A single glutamate, at the end of a helix and held by two arginines of the binder, is the most distinctive residue of this site. It belongs to a STAS/SEC14 domain-containing protein from Adhaeribacter, and the binder is an antibody Fv with two chains, VH and VL. Every structure and every binding outcome below is inferred by computation; none is measured.

Target sequence: MILPETPDFFQIAYDTQTQIAELHWDRYTGSETFRDNYRMLAQFMKSHHLNCALINVRERGEVPYSDQAWLCQEVFPELITQTRKTVKLAYVINEIHFYALQSESPSGQMETYGDLLKMRFFLDEAAARQWLKAI
Starting Fv, VH then VL: VH: EVQLVESGGGLVQPGGSLRLSCAASGLFFGINIERWVRQAPGKGLEWVSLIEDNGKTYYADSVKGRFIISRHNSKNILYLQMNSLRAEDTAVYFCARFDVFEMRRVWGQGTAVTVSA VL: DIQLTQSPSFLSASVGDRVTITCRASQGIGNYLAWYQQKPGRAPKLLIYAADYLESGVPSRFSGSGSGTVFTLTISSLQPEDFATYYCQQKYEFPLTFGQGTKLEIK

Here is the predicted structure of the unmutated complex.
């Protein structure tokens, strides 16, 4: 497992056997840090040739819309262009967020940027890892 | 703050067509799930159609094959193409959007469609 | 298609009353049930999702319960602004059907 140096509330690692980047993010500390953290994730995935990430934000809290828009406009396209494989992002979220999504999207899985990026939301990391390992 | 505004309603003869639009007053840059719900005069709510961010669509049996939900490439405008209209399609049509990351739900105020000879 | 039957269809109550509206599904739908409030001439407003989760900004006097085939919406202390029509909607399978509605009037 290789870890870059990060604050205690934001940690990135990867498992060399599964080839999954695993990100733990325990709080939101402002827009500049939010964007730096996602750029660090993108660079980490590029450097290790990864196309799969588990993003645990169960404890992070709310993020301003402008940061969410930036993520969709800047980070996701970068992840797509830095690999030939489909990008898979498994978000681990709290129950309130999960059931709000369930109420709006009965199909459960989202594909965006055509089928170049797949995203799915989970209550726990074990289910998220299982989905990421599937072809 | 984002608002949704429906347009394109009006009076049309049976067998005719209309295209409803639902325009966002701000820019949405997130991942969205969008839908149409209708309400006939003096009646309850009826789900009509839904489109997921990846473009997958779903329809009520009463409109399947006649109505087409779609959106502009910019994702700022949701459409409902209504073909082969019938008197029972007379209703106020509401659009709604859910932003996946913000968990924000936004509704329009509706546009009226009347199908009458 | 899954049919939802609300009871009562019409309810008259006083400010301060505890009121309960029931929604019965024609088959099991787990917790895939939402409740909406609609005032005349306005768009519906979501109150409850996933049977018992309160939507942000909705007053805590509203609560939901139930699973499977029978669900309830409860208003613990009725306020004047709660005069409206209430709908349940199932999210279990397409088409995403609504109940017929319950009109709540204040005595």
């Amino acid at each position: 497992m290789i870890l870059p140096e990060t604050p205690d509330f934001f940690q990135i690692a990867y498992d060399t056997q599964t080839q999954i980047a695993e990100l733990h993010w325990d709080r939101y500390t402002g827009s500049e840090t939010f964007r730096d953290n996602y750029r660090m994730l993108a660079q980490f995935m590029k450097s290790h040739h990864l196309n799969c990430a588990l993003i645990n934000v169960r404890e992070r809290g709310e993020v301003p819309y402008s940061d969410q828009a930036w993520l969709c406009q800047e980070v996701f396209p970068e992840l797509i262009t830095q690999t030939r494989k489909t990008v898979k992002l498994a978000y681990v979220i709290n129950e309130i967020h999960f059931y709000a999504l369930q109420s709006e999207s009965p199909s459960g899985q989202m594909e965006t940027y055509g089928d170049l990026l797949k995203m799915r939301f989970f209550l726990d990391e074990a289910a998220a890892r299982q989905w990421l390992k599937a072809i | 703050e984002v608002q949704l505004v429906e347009s394109g309603g009006g009076l049309v003869q049976p067998g005719g067509s209309l295209r409803l639009s639902c325009a966002a007053s701000g820019l949405f840059f997130g991942i969205n799930i969008e839908r149409w719900v209708r309400q006939a005069p003096g009646k309850g709510l009826e789900w009509v159609s839904l489109i997921e961010d990846n473009g997958k669509t779903y329809y009520a049996d009463s409109v399947k094959g006649r109505f087409i939900i779609s959106r502009h490439n910019s994702k700022n405008i949701l459409y409902l193409q209504m073909n082969s209209l019938r008197a029972e399609d007379t209703a106020v049509y509401f659009c709604a959007r859910f932003d996946v990351f913000e968990m924000r739900r936004v509704w329009g105020q509706g546009t009226a469609v009347t199908v009458s000879a | 298609d899954i049919q939802l039957t609300q009871s009562p269809s019409f309810l008259s109550a006083s400010v301060g009353d505890r009121v309960t509206i029931t929604c019965r599904a024609s088959q099991g739908i787990g917790n895939y049930l939402a409740w909406y409030q609609q005032k005349p001439g306005r768009a519906p407003k979501l109150l409850i999702y996933a049977a018992d989760y309160l939507e942000s900004g909705v007053p805590s006097r509203f609560s939901g319960s139930g699973s499977g085939t029978v669900f309830t919406l409860t208003i613990s202390s009725l306020q004047p602004e709660d005069f409206a029509t209430y709908y349940c909607q199932q999210k279990y399978e397409f088409p995403l059907t609504f109940g017929q509605g319950t009109k709540l009037e204040i005595k």

The glutamate is Glu104 of the target. In the starting model, VH Arg35 and VH Arg105 both form salt bridges with it. Around it lie target helix residues such as Tyr65, Gln68, His97 and Tyr99, two strand residues, Met119 and Phe121, and a loop that includes Pro106 and Thr112. Binder residues are numbered sequentially along each chain. Each step makes two swaps at once in the current lead.

Step 1: VH R105L with VL N31Q

Swapping VH R105L in CDR-H3 and VL N31Q in CDR-L1 gives an Fv that is predicted to bind worse, so the current lead stays as it is. Arg105 packs on Glu104 and forms a salt bridge with it, whereas Leu105 has no lasting contact with the target. VL Asn31 only grazes Tyr99 and Gln102, and Gln31 loses even that. The likely reason is charge: leucine cannot pair with a glutamate.

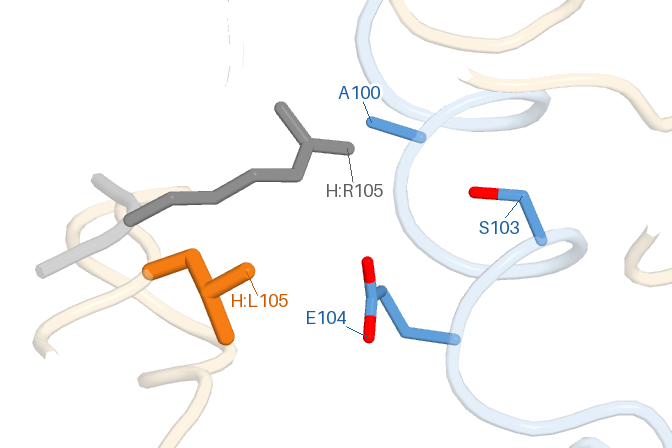
Close-up of VH R105L near target Ala100, Ser103 and Glu104, with the old side chain gray, the new one orange and the target's residues blue. Each close-up shows one of several predicted models, with close polar atoms joined by dashes; only those that persist from model to model count as bonds in the text.

Step 2: VH F28M with VH F101P

This step pairs F28M in CDR-H1 with F101P in CDR-H3. The result is predicted to bind worse, and neither swap is kept. Phe101 packs on Gln68, Phe76, Tyr91, Met119 and Phe121 of the target; Pro101 keeps only Gln68. The neighboring Val100 also loses its packing on Leu101. Phe28 touches Tyr65 lightly, and Met28 does not hold it. Proline is probably too small to fill the space of a phenyl ring, though the pairing leaves the blame unassigned.

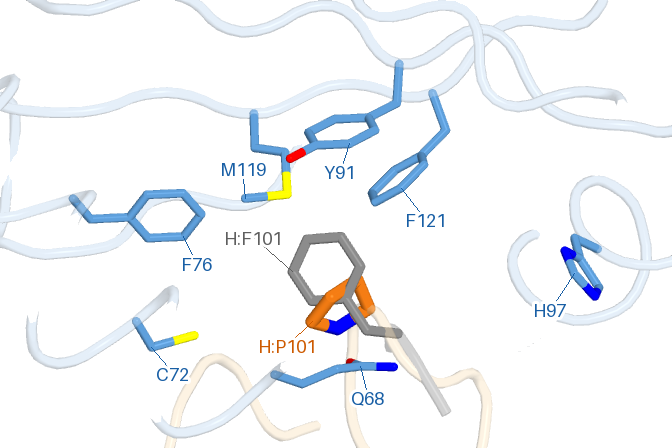
Close-up of VH F101P with target Gln68, Cys72, Phe76, Tyr91, His97, Met119 and Phe121.

Step 3: VH L50M with VL Y49S

Here L50M in CDR-H2 is joined by Y49S, a VL framework position. The pair is predicted to bind worse than the current lead, which is unchanged. Position 50 grazes Glu104 before and after. The larger change is in VL: Tyr49 hydrogen-bonds to the backbone of Ile96 and packs on Tyr99, Ala100 and Ser103, while Ser49 makes only slight contact with Ala100 and Ser103. Serine is polar but short, so lost reach and lost aromatic surface plausibly explain the drop.

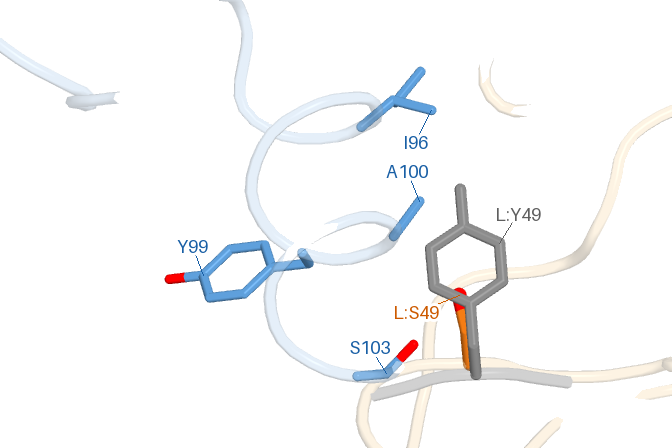
Close-up of VL Y49S beside target Ile96, Tyr99, Ala100 and Ser103.

Step 4: VH E102V with VL Y32R

The swaps are E102V in CDR-H3 and Y32R in CDR-L1. Together they are predicted to bind better, and both are carried forward into a new current lead. Glu102 packs on Tyr65; Val102 packs on Tyr65 and Gln68. In VL, Tyr32 packs on Gln102, and Arg32 adds a hydrogen bond to that same residue. An uncharged side chain probably sits more easily against Tyr65 than a carboxylate does, but the two swaps are not separated.

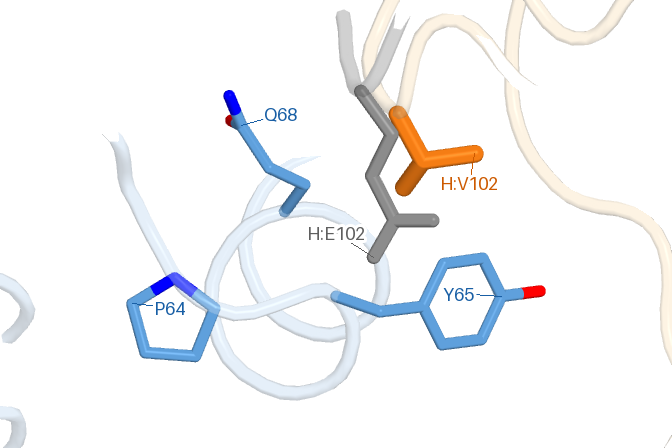
Close-up of VH E102V against target Pro64, Tyr65 and Gln68.

Step 5: VH G30A with VH R105K

With G30A in CDR-H1 and R105K in CDR-H3, the Fv is predicted to bind worse, and the current lead is retained. In that lead, Arg105 has a salt bridge with Glu104 and a hydrogen bond to the backbone of Ala100. Lys105 still packs on Glu104 but has neither polar contact. Position 30 makes only light contact, with Cys72 before and Thr112 after. Lysine keeps the positive charge but has fewer hydrogen-bonding groups than arginine, which may be why it is a poor stand-in.

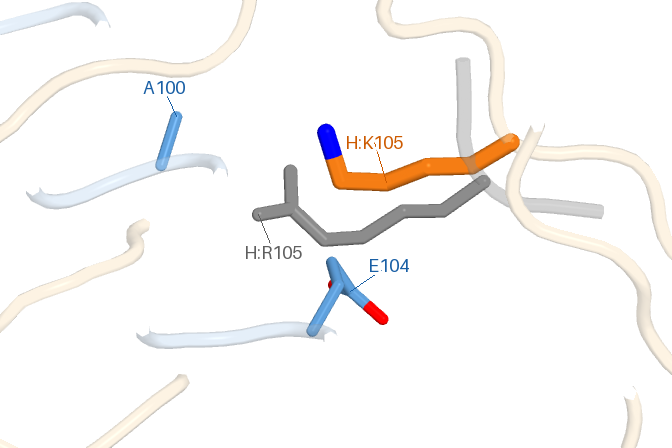
Close-up of VH R105K near target Ala100 and Glu104.

Step 6: VH I33P with VH V102E

I33P in CDR-H1 is combined with V102E, which restores the original glutamate in CDR-H3. This version is predicted to bind far worse and is dropped. The lead's Ile33 packs on Glu104, Ser105 and Met110, and its Val102 on Tyr65 and Gln68. After the swaps the model cannot place the binder reliably, so no new contacts can be read. Since the starting Fv carries Glu102 and is still placed, the rigid proline is the likelier cause, though this remains an inference.

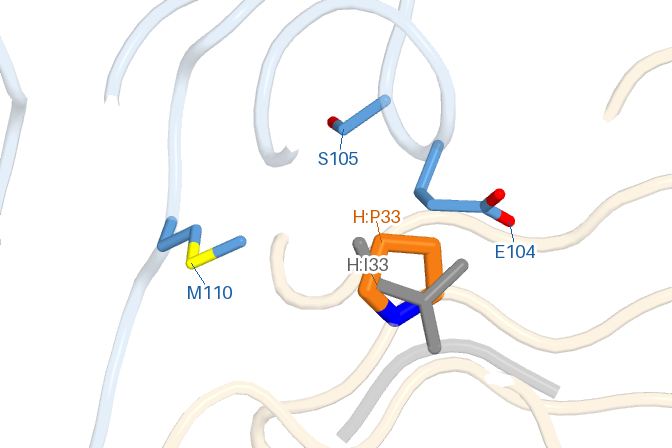
Close-up of VH I33P near target Glu104, Ser105 and Met110.

Step 7: VH F98W with VL K91R

F98W lies in CDR-H3 and K91R in CDR-L3. The combination is predicted to bind worse, leaving the current lead in place. Trp98 keeps Phe98's packing on Leu101 and Glu104 and adds Ala100. Lys91 hydrogen-bonds to Ser103, both side chain and backbone; Arg91 gives these up for a salt bridge with Glu104. That glutamate already has two arginine partners, so a third positive charge may add little.

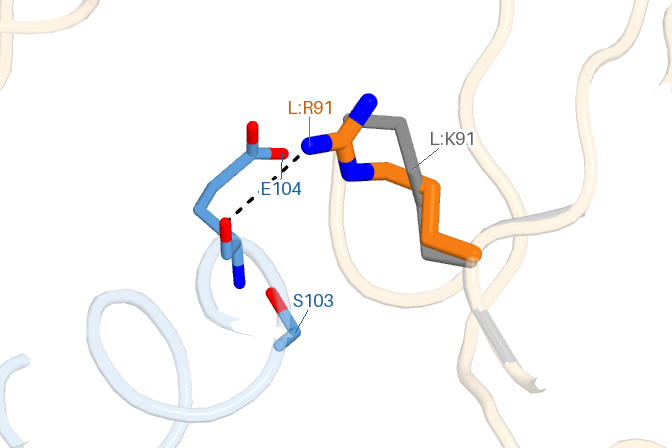
Close-up of VL K91R near target Ser103 and Glu104, with the old binder laid onto the new pose.

Step 8: VH L27M with VH I33M

Both swaps, L27M and I33M, fall in CDR-H1. They are predicted to bind worse as a pair, and the lead does not change. Ile33's packing on Glu104, Ser105 and Met110 shrinks to slight contact with the first two. At position 27 the backbone hydrogen bond to Tyr65 disappears, and nearby Phe29 loses Ala69 and Gln73. Methionine is more flexible than isoleucine and may fill this spot less firmly.

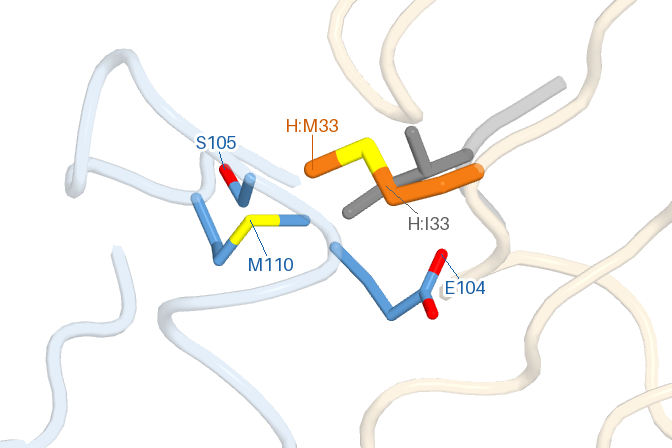
Close-up of VH I33M near target Glu104, Ser105 and Met110.

Step 9: VH F98Y with VL Y53H

F98Y in CDR-H3 is tried with Y53H in CDR-L2, and the Fv is predicted to bind worse; neither swap is kept. Tyr98 packs on Leu101 and Glu104 just as Phe98 does. VL Tyr53, by contrast, hydrogen-bonds to Glu95 and packs on Ile96 and Tyr99, while His53 keeps only Tyr99. Histidine's smaller side chain may fall short of Glu95, though the added hydroxyl at position 98 cannot be ruled out as a cause.

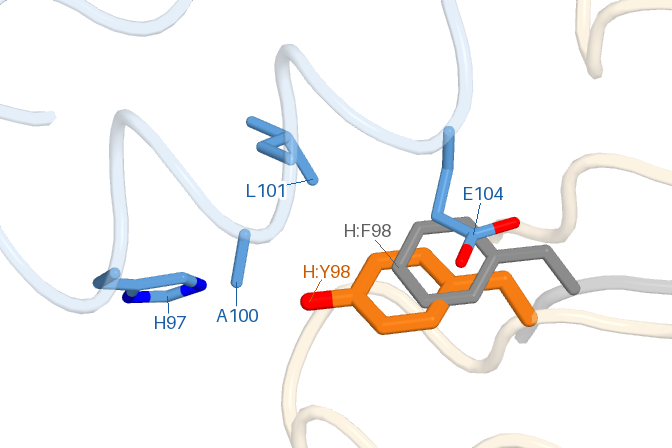
Close-up of VH F98Y near target His97, Ala100, Leu101 and Glu104.

Step 10: VH F29L with VL Y49L

F29L sits in CDR-H1 and Y49L in the VL framework. Again the outcome is predicted to be worse binding, and the lead stands. Phe29 packs on Tyr65, Ala69 and Gln73; Leu29 holds only Gln73. Leu49 loses Tyr49's hydrogen bond to Ile96 and its packing on Tyr99. The whole binder also shifts, and Arg105 no longer packs on Glu104. Leucine has neither a ring nor a polar group to replace what Tyr49 offers, a plausible part of the loss.

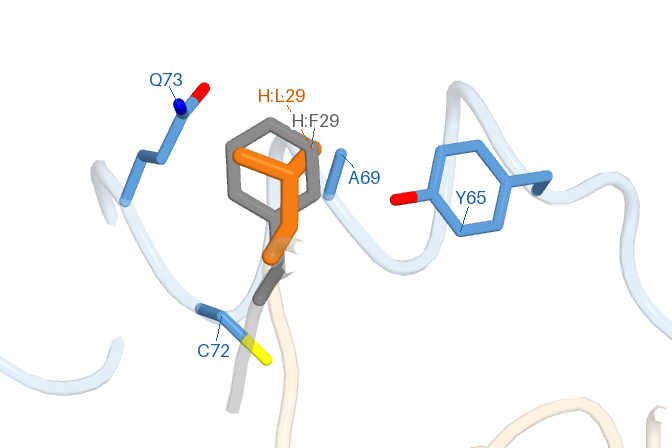
Close-up of VH F29L near target Tyr65, Ala69, Cys72 and Gln73.

Step 11: VH D53A with VH M103N

D53A in CDR-H2 and M103N in CDR-H3 leave predicted binding about the same, so the swaps are not adopted. Asp53's hydrogen bond to Thr112 is lost, and Ala53 merely brushes Met110 and Glu111. Asn103 packs on His97 as Met103 does. The contacts do not show whether neither swap matters or whether two effects cancel.

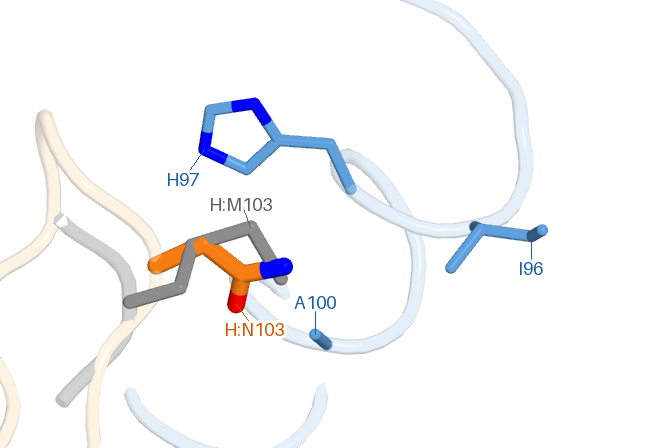
Close-up of VH M103N near target Ile96, His97 and Ala100.

Step 12: VH F29S with VL K91H

This step brings F29S in CDR-H1 and K91H in CDR-L3. The pair is predicted to bind better and becomes the current lead. Ser29 leaves Ala69 and Gln73 but packs on Tyr65 and Gln68, and its backbone hydrogen-bonds to Tyr65. Leu27 now packs on Tyr65 too. His91 trades Lys91's hydrogen bonds at Ser103 for one to the backbone of Gln102, and still packs on Ser103. A small, polar serine may suit this partly polar surface, but the gain belongs to the pair.

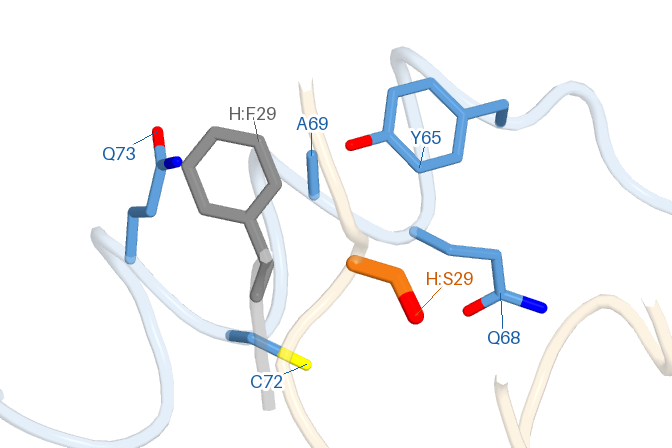
Close-up of VH F29S near target Tyr65, Gln68, Ala69, Cys72 and Gln73.

Step 13: VH F101L with VH M103N

Both swaps are in CDR-H3: F101L, and M103N once more. The Fv is predicted to bind better, and both are carried forward. Leu101 gives up Cys72, Phe76, Tyr91 and Met119, keeps Gln68 and Phe121, and gains a backbone hydrogen bond to Gln68. Asn103 keeps His97 but loses Ala100. On contacts alone this looks like a loss, so they do not fully explain the gain; a smaller greasy side chain may simply fit with less crowding.

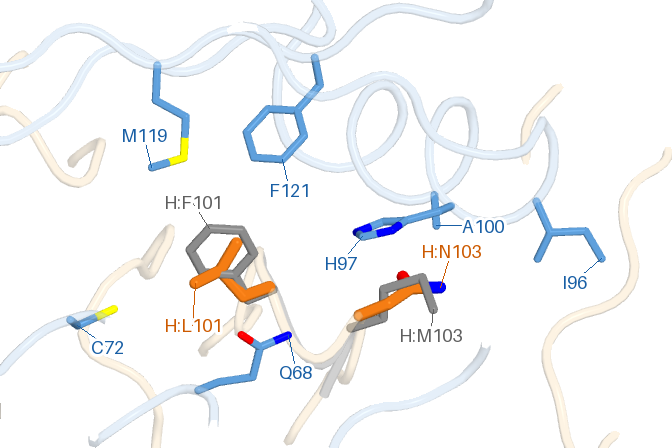
Close-up of VH F101L and M103N with target Gln68, Cys72, Ile96, His97, Ala100, Met119 and Phe121.

Step 14: VH V102A with VL Y49D

V102A in CDR-H3 and Y49D in the VL framework are predicted to bind worse together, and the lead is kept. Ala102 still packs on Tyr65 but loses Gln68. Asp49 retains nothing of Tyr49's contacts with Ile96, Tyr99, Ala100 and Ser103. A short, charged side chain is a poor replacement for a large aromatic one, which probably accounts for some of the drop.

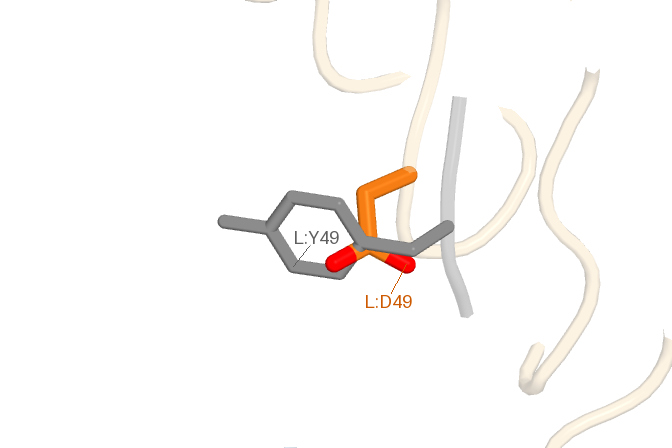
Close-up of VL Y49D, with the old binder laid onto the new pose and no target residue close enough to be drawn.

Step 15: VH N54L with VH N103Q

N54L in CDR-H2 and N103Q in CDR-H3 yield an Fv that is predicted to bind worse, so the lead is unchanged. Asn54 hydrogen-bonds to the backbone of Glu111 and packs on that residue. Leu54 packs on Glu111 and Thr112 but cannot form a side-chain hydrogen bond, a likely cost. Gln103 even gains a hydrogen bond to His97, so that contact does not account for the decline.

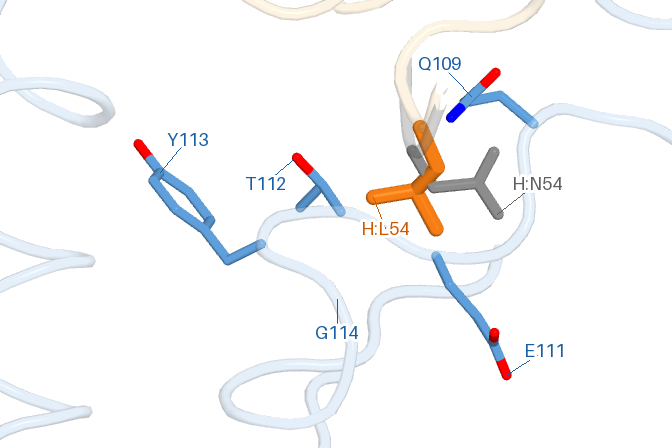
Close-up of VH N54L near target Gln109, Glu111, Thr112, Tyr113 and Gly114.

What this target wants

The best design overall is the lead from step 13. It carries VH F29S, F101L, E102V and M103N with VL Y32R and K91H, and is predicted to bind far better than the starting Fv.

Final Fv, VH then VL: VH: EVQLVESGGGLVQPGGSLRLSCAASGLFSGINIERWVRQAPGKGLEWVSLIEDNGKTYYADSVKGRFIISRHNSKNILYLQMNSLRAEDTAVYFCARFDVLVNRRVWGQGTAVTVSA VL: DIQLTQSPSFLSASVGDRVTITCRASQGIGNRLAWYQQKPGRAPKLLIYAADYLESGVPSRFSGSGSGTVFTLTISSLQPEDFATYYCQQHYEFPLTFGQGTKLEIK

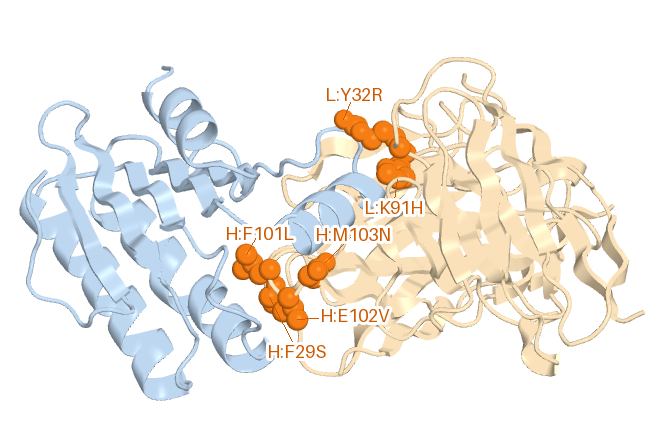
The whole final complex, with the target pale blue, the binder pale orange and the side chains that differ from the start shown as orange spheres.

The predictions favor arginine at VH 105, facing Glu104: leucine and lysine both fare worse, each alongside another swap. They favor tyrosine at VL 49, where serine, leucine and aspartate all accompany losses. At VH 33, isoleucine is preferred to methionine and especially to proline. VH 102 seems to want a modest greasy side chain, with valine ahead of glutamate and alanine. At VH 101 leucine does well and proline poorly, while VH 29 appears to accept serine better than leucine.

Other positions are less certain. Phenylalanine at VH 98, tyrosine at VL 53 and asparagine at VH 54 are best left alone on present evidence, and VH 103 tolerates asparagine. Histidine at VL 91 and arginine at VL 32 arrive with gains that their partners may share. The main things to avoid are losing the positive charge opposite Glu104, shrinking the VL 49 aromatic, and putting proline at VH 33 or 101. Because every step pairs two swaps, these remain leanings of the predictions rather than isolated effects.